Scientist: The target is the divalent-cation tolerance protein CutA from Alphaproteobacteria: MSHSWTYTTWPDPDSAEAAAKQLIEEKLCACANVFRGMISVYRWQGKVETAQEAIMVLKTRTDLAPALCERIVALHPHDEPCVLSLPVDTAGSAAGFLDWIDRETRPSS

The starting binder is this nanobody: QLQLVESGGGLVQAGGSMRLSCAASRNIGNYNMGWHRQAPGKQRELVAKIFKGGPYYADSVKGRFTISRDNTKNTVYLQMNSLKVEDTAVYYCAAFDREKDKMYWGQGTQVTVSS

Backbone model:
């Protein structure tokens, strides 16, 4: 069973938290961590700009990562949001936590 | 700054139609506009939005709801047809300003669908 974490950025922590609650309720991820106070630096309309944003990291099964990405894009206020899936090293991770991700992302019976 | 005021909510029988309006205090041509709803005991969920990739609708409303905007009136609409009891919620207008990286929210309007 492979696991992934999804790195996302959001215009503010409230929008990230609202999306996290919905994604967890839909069982597309097991948990999300929201980090406030992130400084984004990027090019927009020909200028390098700075913004105060939030990071949200979500943990899920790798087989759900594409569906999670589509759902995040749909919920996200940005037109082209930052949504990046990164692999979790199974051997280097706590097995009990990986098992918990599996349990929390299975449909209710 | 940007103010959003929803109107058009109320009581309607199942199978009926209702149109919500969201009046903006400024030109909305450069904003990504959307409608969210929050049913009792539930989390707020995105219902519909207009963005550069075209309109998006939640699966639960697709084919029944239509989002539109009139930039000359600074107004966004949500046409709701074939309403169901499950559509009962407070409906919120939202605007995203990409240049300021900021979300704006209305105060909400209650929609109650009775059987």
């Amino acid at each position: 069973m492979s696991h992934s974490w999804t790195y996302t950025t959001w215009p503010d922590p409230d929008s990230a938290e609202a999306a996290a609650k919905q994604l967890i309720e839909e069982k597309l991820c097991a948990c999300a961590n929201v980090f406030r106070g992130m400084i984004s630096v990027y090019r927009w309309q020909g200028k390098v700009e700075t913004a105060q944003e939030a990071i949200m990291v979500l943990k899920t099964r790798t087989d759900l990562a594409p569906a999670l990405c589509e759902r995040i894009v749909a919920l996200h206020p940005h037109d082209e949001p930052c949504v990046l899936s990164l692999p979790v090293d199974t051997a280097g991770s706590a097995a009990g936590f990986l098992d918990w991700i599996d349990r929390e992302t299975r449909p209710s019976s | 700054q940007l103010q959003l005021v929803e109107s058009g909510g109320g009581l309607v029988q199942a199978g009926g139609s209702m149109r919500l309006s969201c009046a903006a205090s400024r030109n909305i041509g450069n904003y990504n506009m959307g409608w969210h709803r929050q049913a009792p005991g539930k989390q707020r969920e995105l219902v519909a939005k207009i963005f550069k990739g075209g309109p998006y609708y939640a699966d639960s409303v697709k084919g029944r709801f239509t989002i539109s905007r009139d930039n000359t009136k600074n107004t966004v609409y949500l046409q709701m047809n074939s309403l169901k009891v499950e559509d009962t919620a407070v409906y919120y207008c939202a605007a995203f300003d990409r240049e300021k990286d900021k979300m704006y929210w209305g105060q909400g309007t209650q929609v109650t669908v009775s059987s």

How does it sit on the target?

Colleague: It has no reliably predicted position. All structures and outcomes here come from computation, not measurement. Numbering runs sequentially along each chain, without an antibody scheme. Each step is compared with the parent, meaning the best design so far.

Scientist: What does K52->N + D101->T do to the binder?

Colleague: Predicted affinity is higher, and this becomes the parent. The nanobody now has a defined position, with T101 in CDR3 against target Y42 and E53, and N52 in CDR2 grazing target D79. Removing a negative charge beside target E53 may help, though the two replacements cannot be credited separately.

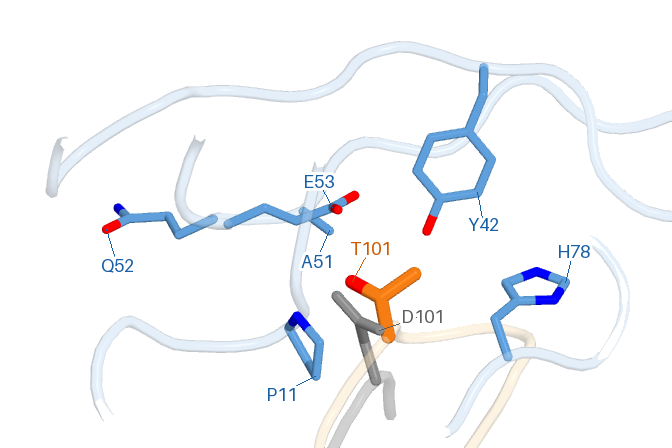
D101->T near target Y42, E53 and H78, with the old side chain gray, the new one orange and target residues blue. Only one of the repeated predictions is pictured each time, with dashes for its possible hydrogen bonds; the text follows the consensus of the predictions, so the two can differ.

Scientist: And changing that position again, with T101->R?

Colleague: Predicted affinity is much higher, so R101 is carried forward. Arginine keeps threonine's contacts with target Y42 and E53 and adds a salt bridge to the latter. Binder F51 also gains contact with target P77. A larger side chain that can both pack and bond to the glutamate appears to suit this spot.

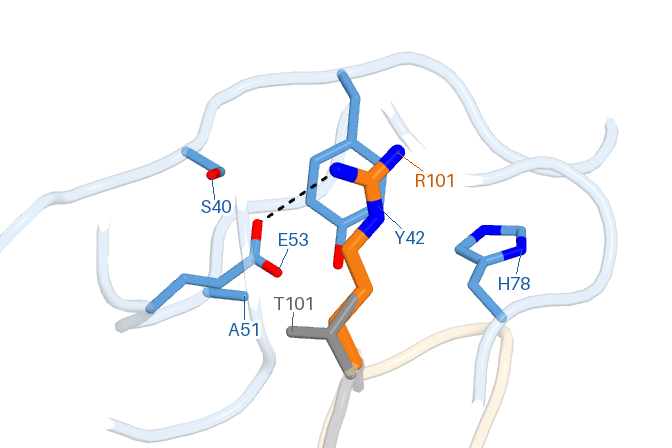
T101->R beside target S40, Y42 and E53.

Scientist: How does F51->Q + R101->H compare?

Colleague: Predicted affinity is about the same, and the parent stays. In CDR2, F51 rests against target P77, H78 and D79, whereas Q51 only skims that loop. H101 still meets target Y42 and E53, adds target H78, and trades the salt bridge for a hydrogen bond. That suggests a neutral bond can serve here, although the two replacements could be offsetting each other.

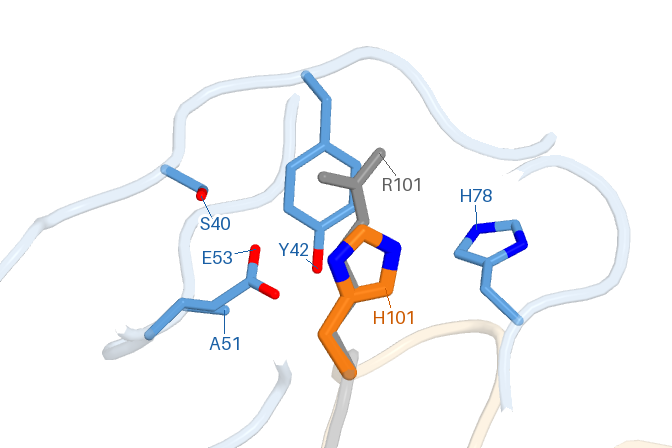
R101->H with target Y42, E53 and H78.

Scientist: What about Y56->K + F96->S + R101->H?

Colleague: Predicted affinity is much lower, and the binder can no longer be placed reliably. In the parent, Y56 in CDR2 hydrogen-bonds to target R71 and touches target A74, while F96 in CDR3 covers target P11, P77 and H78. Lysine would bring positive charge near an arginine, and serine would leave the prolines uncovered. Since H101 is tolerated in the previous step, those two are the likelier causes.

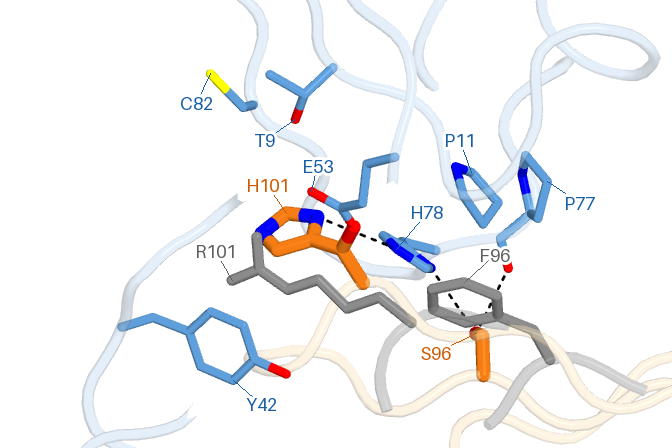
R101->H and F96->S among target P11, Y42, E53, P77 and H78.

Scientist: What happens with M103->G alone?

Colleague: It gives a much lower predicted affinity, with no dependable binding arrangement. The parent's M103, in CDR3, lies against target P11 and P77. Glycine has no side chain to cover those nonpolar rings and also makes the backbone more flexible. Either effect could explain the loss, which here traces to a single position.

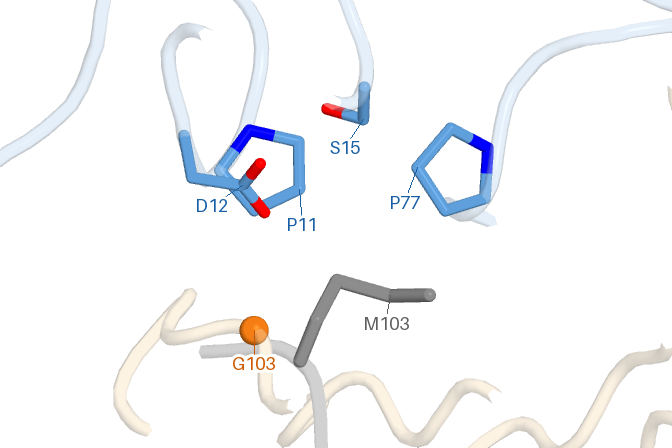
M103->G near target P11, S15 and P77.

Scientist: And N32->S + F96->S?

Colleague: Again predicted affinity is much lower, and the placement is uncertain. N32, in CDR1, hydrogen-bonds to target D79 and the backbone of target P77. Serine may be too short to make both bonds, and at position 96 it offers little nonpolar surface. Both variants carrying S96 fare poorly, but neither isolates it.

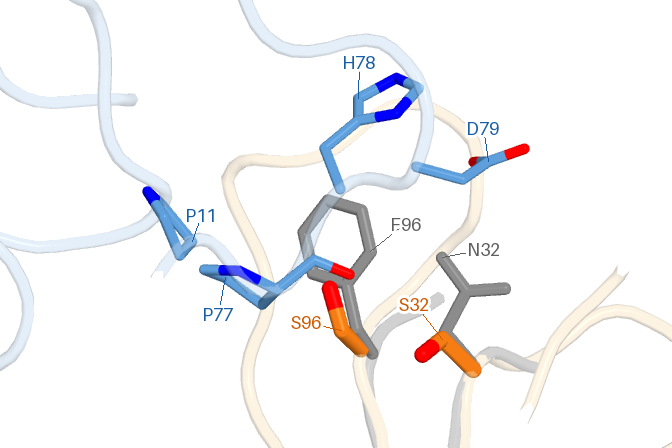
N32->S and F96->S, laid onto the parent's pose, near target P11, P77, H78 and D79.

Scientist: Where does N52->Y + E99->Q + R101->N rank?

Colleague: Far lower in predicted affinity, with no settled position. N52 has no consistent contact in this parent. E99, in CDR3, bonds through its backbone to target Y42 and leans on target W44, near the like-charged target E49. Glutamine should ease that repulsion, so shortening R101 and losing its salt bridge, or adding bulk at 52, may be responsible.

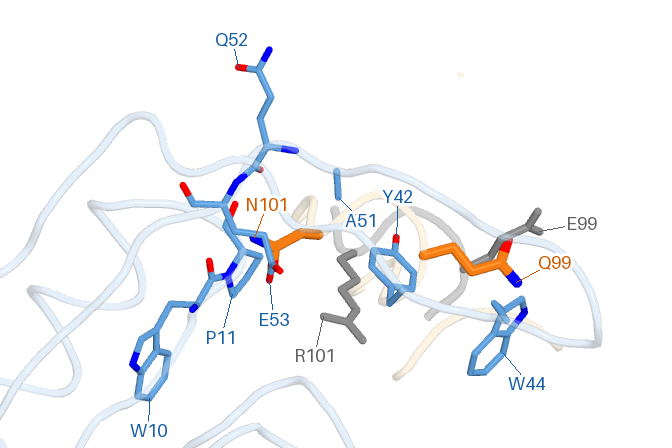
E99->Q and R101->N, overlaid on the parent's pose, beside target Y42, W44 and E53.

Scientist: What comes of N52->L + Y56->M + R98->Y?

Colleague: Predicted affinity falls sharply, and no clear arrangement emerges. The parent's R98, in CDR3, lies against target W44 and forms a salt bridge with target D79. Tyrosine cannot supply that charge, and methionine lacks the hydroxyl of Y56, which bonds to target R71. With leucine also replacing the polar N52, the cause remains unresolved.

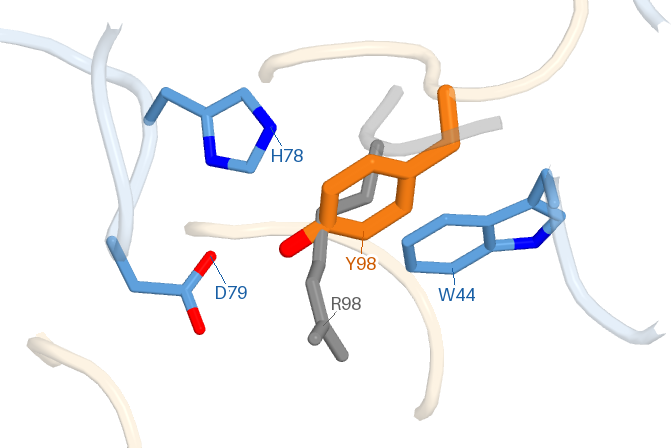
R98->Y, superimposed on the parent's pose, with target W44, H78 and D79.

Scientist: Suppose the step is N32->S + F51->L + F96->P.

Colleague: Predicted affinity is much lower, and the nanobody sits differently. S32 hydrogen-bonds to target D12 and S15, L51 meets target D14, S15 and A18, and P96 retains only target P11. All three positions have left the target loop spanning P77 to D79. The new contacts, mostly on a helix, apparently do not compensate.

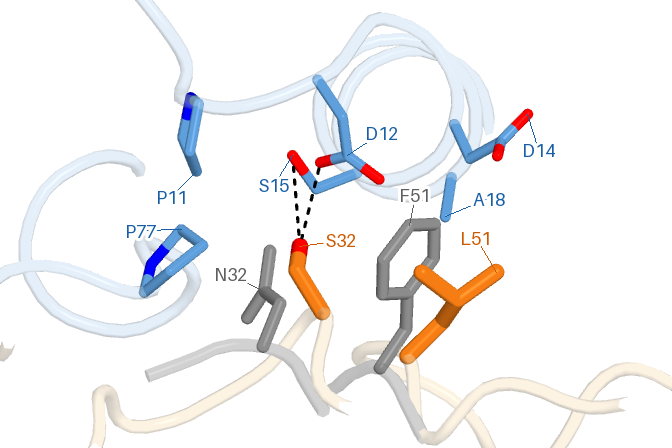
N32->S and F51->L near target D12, D14, S15 and A18, with the parent laid onto the new pose.

Scientist: How about F51->Y + P55->I + F96->L?

Colleague: This has higher predicted affinity and becomes the parent. L96 keeps phenylalanine's contacts with target P11, P77 and H78, so an aromatic ring seems unnecessary there. Y51 touches just target D79, where F51 spans more of the loop, and position 55 in CDR2 has no consistent contact before or after. Elsewhere, N52 now rests on target D79 and makes a backbone hydrogen bond to it, while R101 gains target A51. The benefit may come from this adjusted fit, but no single replacement can claim it.

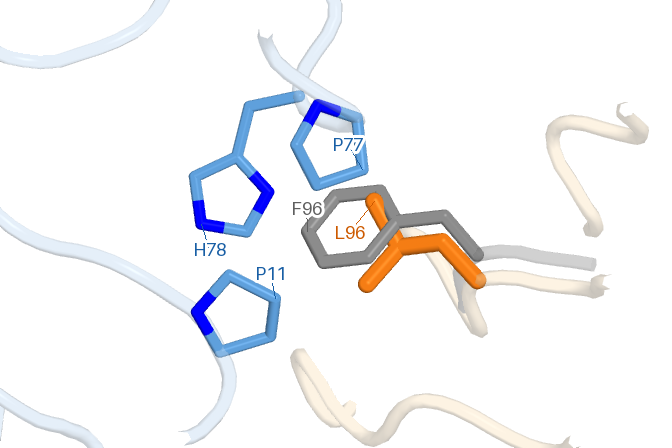
F96->L against target P11, P77 and H78.

Scientist: What does N32->K + R98->L + K100->N do?

Colleague: It leaves predicted affinity much lower and the binder without a reliable placement. The replacements put at risk N32's hydrogen bonds to target P77 and D79, R98's contact with target W44, and the salt bridge from K100 in CDR3 to target E49. Lysine cannot copy asparagine's compact amide, nor asparagine lysine's charge, so several losses may add up.

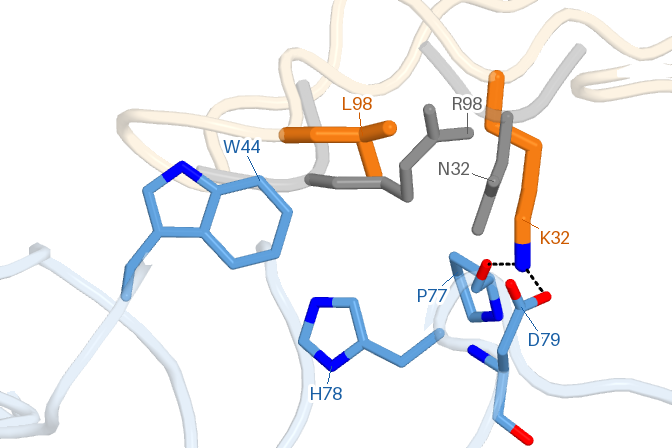
N32->K and R98->L beside target W44, P77 and D79.

Scientist: And E99->Y by itself?

Colleague: Predicted affinity is lower. Tyrosine preserves the backbone hydrogen bond to target Y42 and the packing against target W44, and it removes the like charge near target E49. However, Y51 loses target D79 and R101 loses target H78. The bulky ring may shift the binder enough to outweigh any local relief.

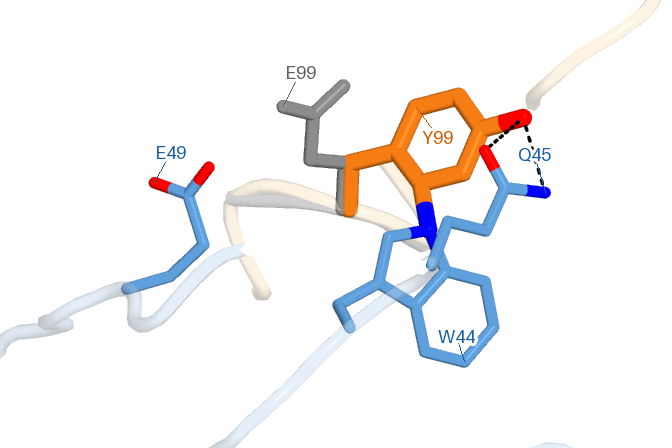
E99->Y near target W44, Q45 and E49.

Scientist: What is the effect of Y56->L?

Colleague: Predicted affinity is essentially unchanged, and the parent keeps Y56. Leucine gives up the hydrogen bond to target R71 but still rests on target A74. That bond therefore looks dispensable, at least when nonpolar contact with this helix remains.

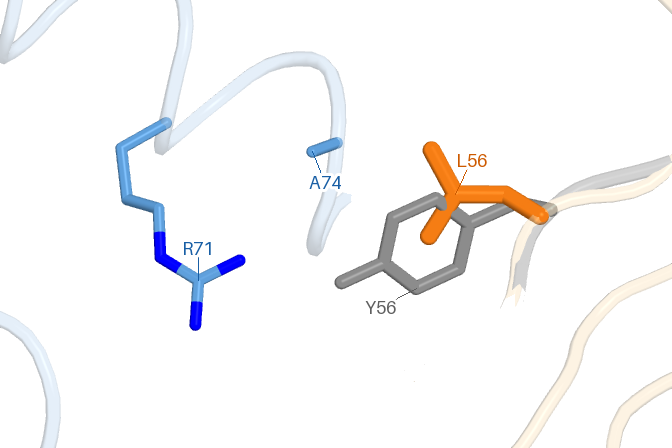
Y56->L beside target R71 and A74.

Scientist: And N52->D + Y56->N?

Colleague: That pair has much lower predicted affinity, with no trustworthy placement. Aspartate puts a negative charge where N52 meets target D79, which would be expected to repel it. Asparagine at 56 is small and polar, and probably covers target A74 less well than tyrosine or leucine. Either or both could matter.

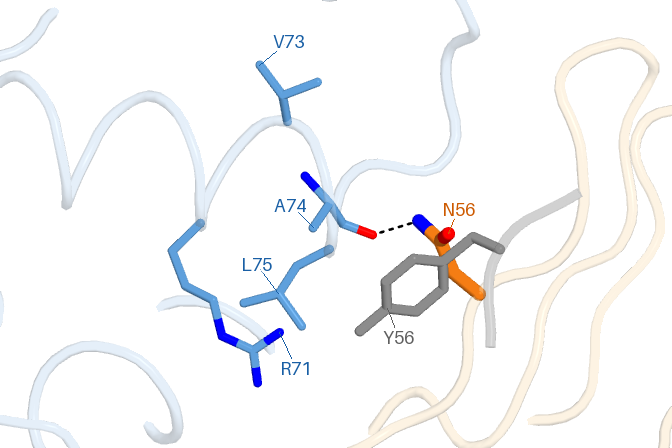
Y56->N with target R71, V73, A74 and L75.

Scientist: How does G53->K + L96->I fare?

Colleague: Predicted affinity stays about level, so neither is kept. G53, in CDR2, only brushes target D79, whereas K53 lies against target E80 and forms a salt bridge with it. I96 covers target P11, P77 and H78 as leucine does. The added bridge brings no evident net benefit, perhaps because pairing charges costs them contact with water.

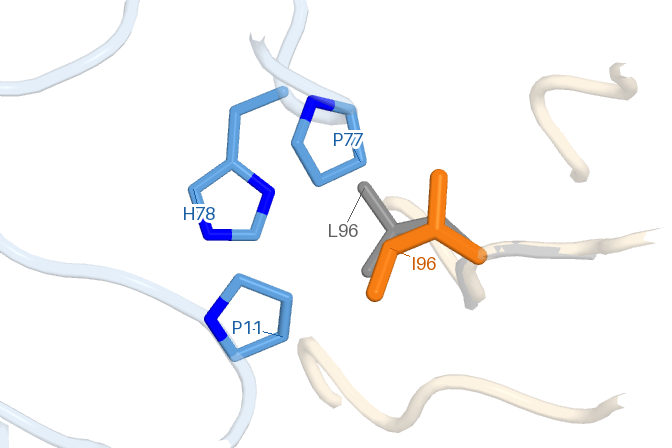
L96->I next to target P11, P77 and H78.

Scientist: What about N32->V + N52->H + R98->N?

Colleague: Predicted affinity is far lower, and the binder's position becomes unclear. Valine's side chain cannot make N32's hydrogen bonds to target P77 and D79. Histidine may disturb N52's fit against target D79, and asparagine may fall short of target W44, which R98 reaches. Their individual shares are unknown.

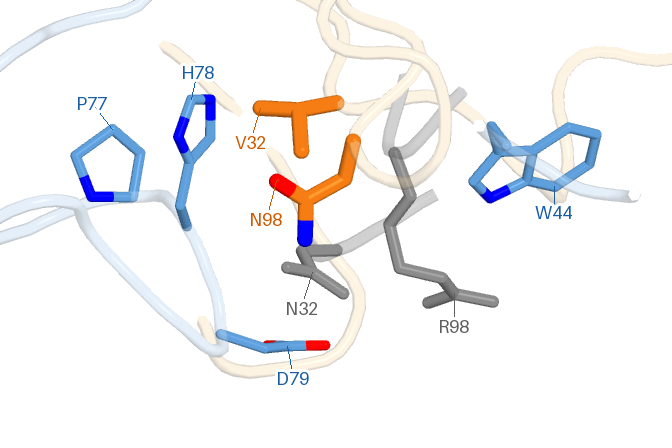
N32->V and R98->N among target W44, P77, H78 and D79.

Scientist: And R98->K?

Colleague: There is no appreciable change in predicted affinity, and R98 stays. Lysine keeps the contact with target W44 and makes a salt bridge to target D79, which arginine lacks in this parent. Meanwhile Y51 loses its contact with that aspartate, so the effects may cancel. Either long, positive side chain seems acceptable.

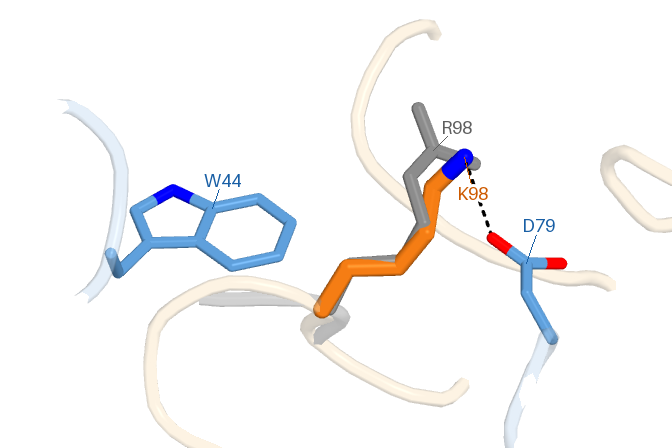
R98->K beside target W44 and D79.

Scientist: Which design ranks highest overall?

Colleague: The one carrying F51->Y + K52->N + P55->I + F96->L + D101->R relative to the start. Its predicted affinity is much higher, and its interface is confidently modelled. Its sequence is: QLQLVESGGGLVQAGGSMRLSCAASRNIGNYNMGWHRQAPGKQRELVAKIYNGGIYYADSVKGRFTISRDNTKNTVYLQMNSLKVEDTAVYYCAALDREKRKMYWGQGTQVTVSS

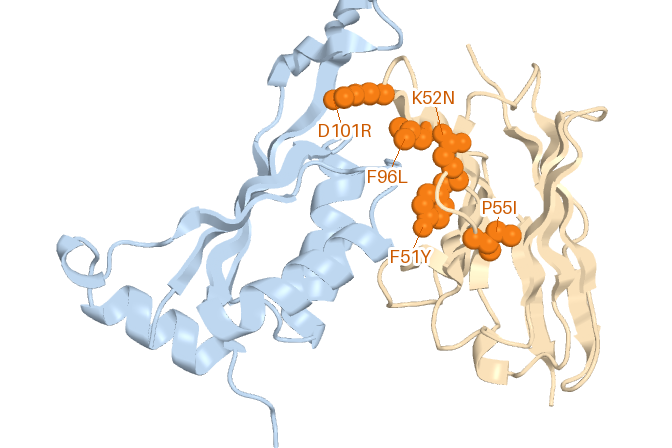
The whole final complex, with the target pale blue, the binder pale orange and side chains that differ from the start as orange spheres.

Scientist: So what does this target want from a binder?

Colleague: The predictions favor hydrophobic cover over target P11 and P77, from methionine at binder position 103 and leucine, isoleucine or phenylalanine at 96. At 101 they favor a side chain that packs against target Y42 and bonds to target E53, with arginine best supported and histidine a possible alternative. Nearby, arginine or lysine at 98 suits target W44, glutamate is preferred to tyrosine at 99, and K100 pairs with target E49.

Around target D79, they favor the neutral, polar binder residues N32, Y51 and N52, though that evidence comes from combined replacements. Tyrosine or leucine at 56 covers target A74. Binder K49 bonds to the backbone of target V73, A74 and H76, and binder framework residues Q43 and L46 touch target K21 and L75 respectively, but no step tests these three.

The clearest things to avoid are glycine at 103 and, less severely, tyrosine at 99. More tentatively, the predictions disfavor aspartate at 52 or 101, serine or proline at 96, and replacing N32. An added salt bridge or a removed repulsion does not ensure higher predicted affinity, so each is best judged alongside the contacts it changes elsewhere.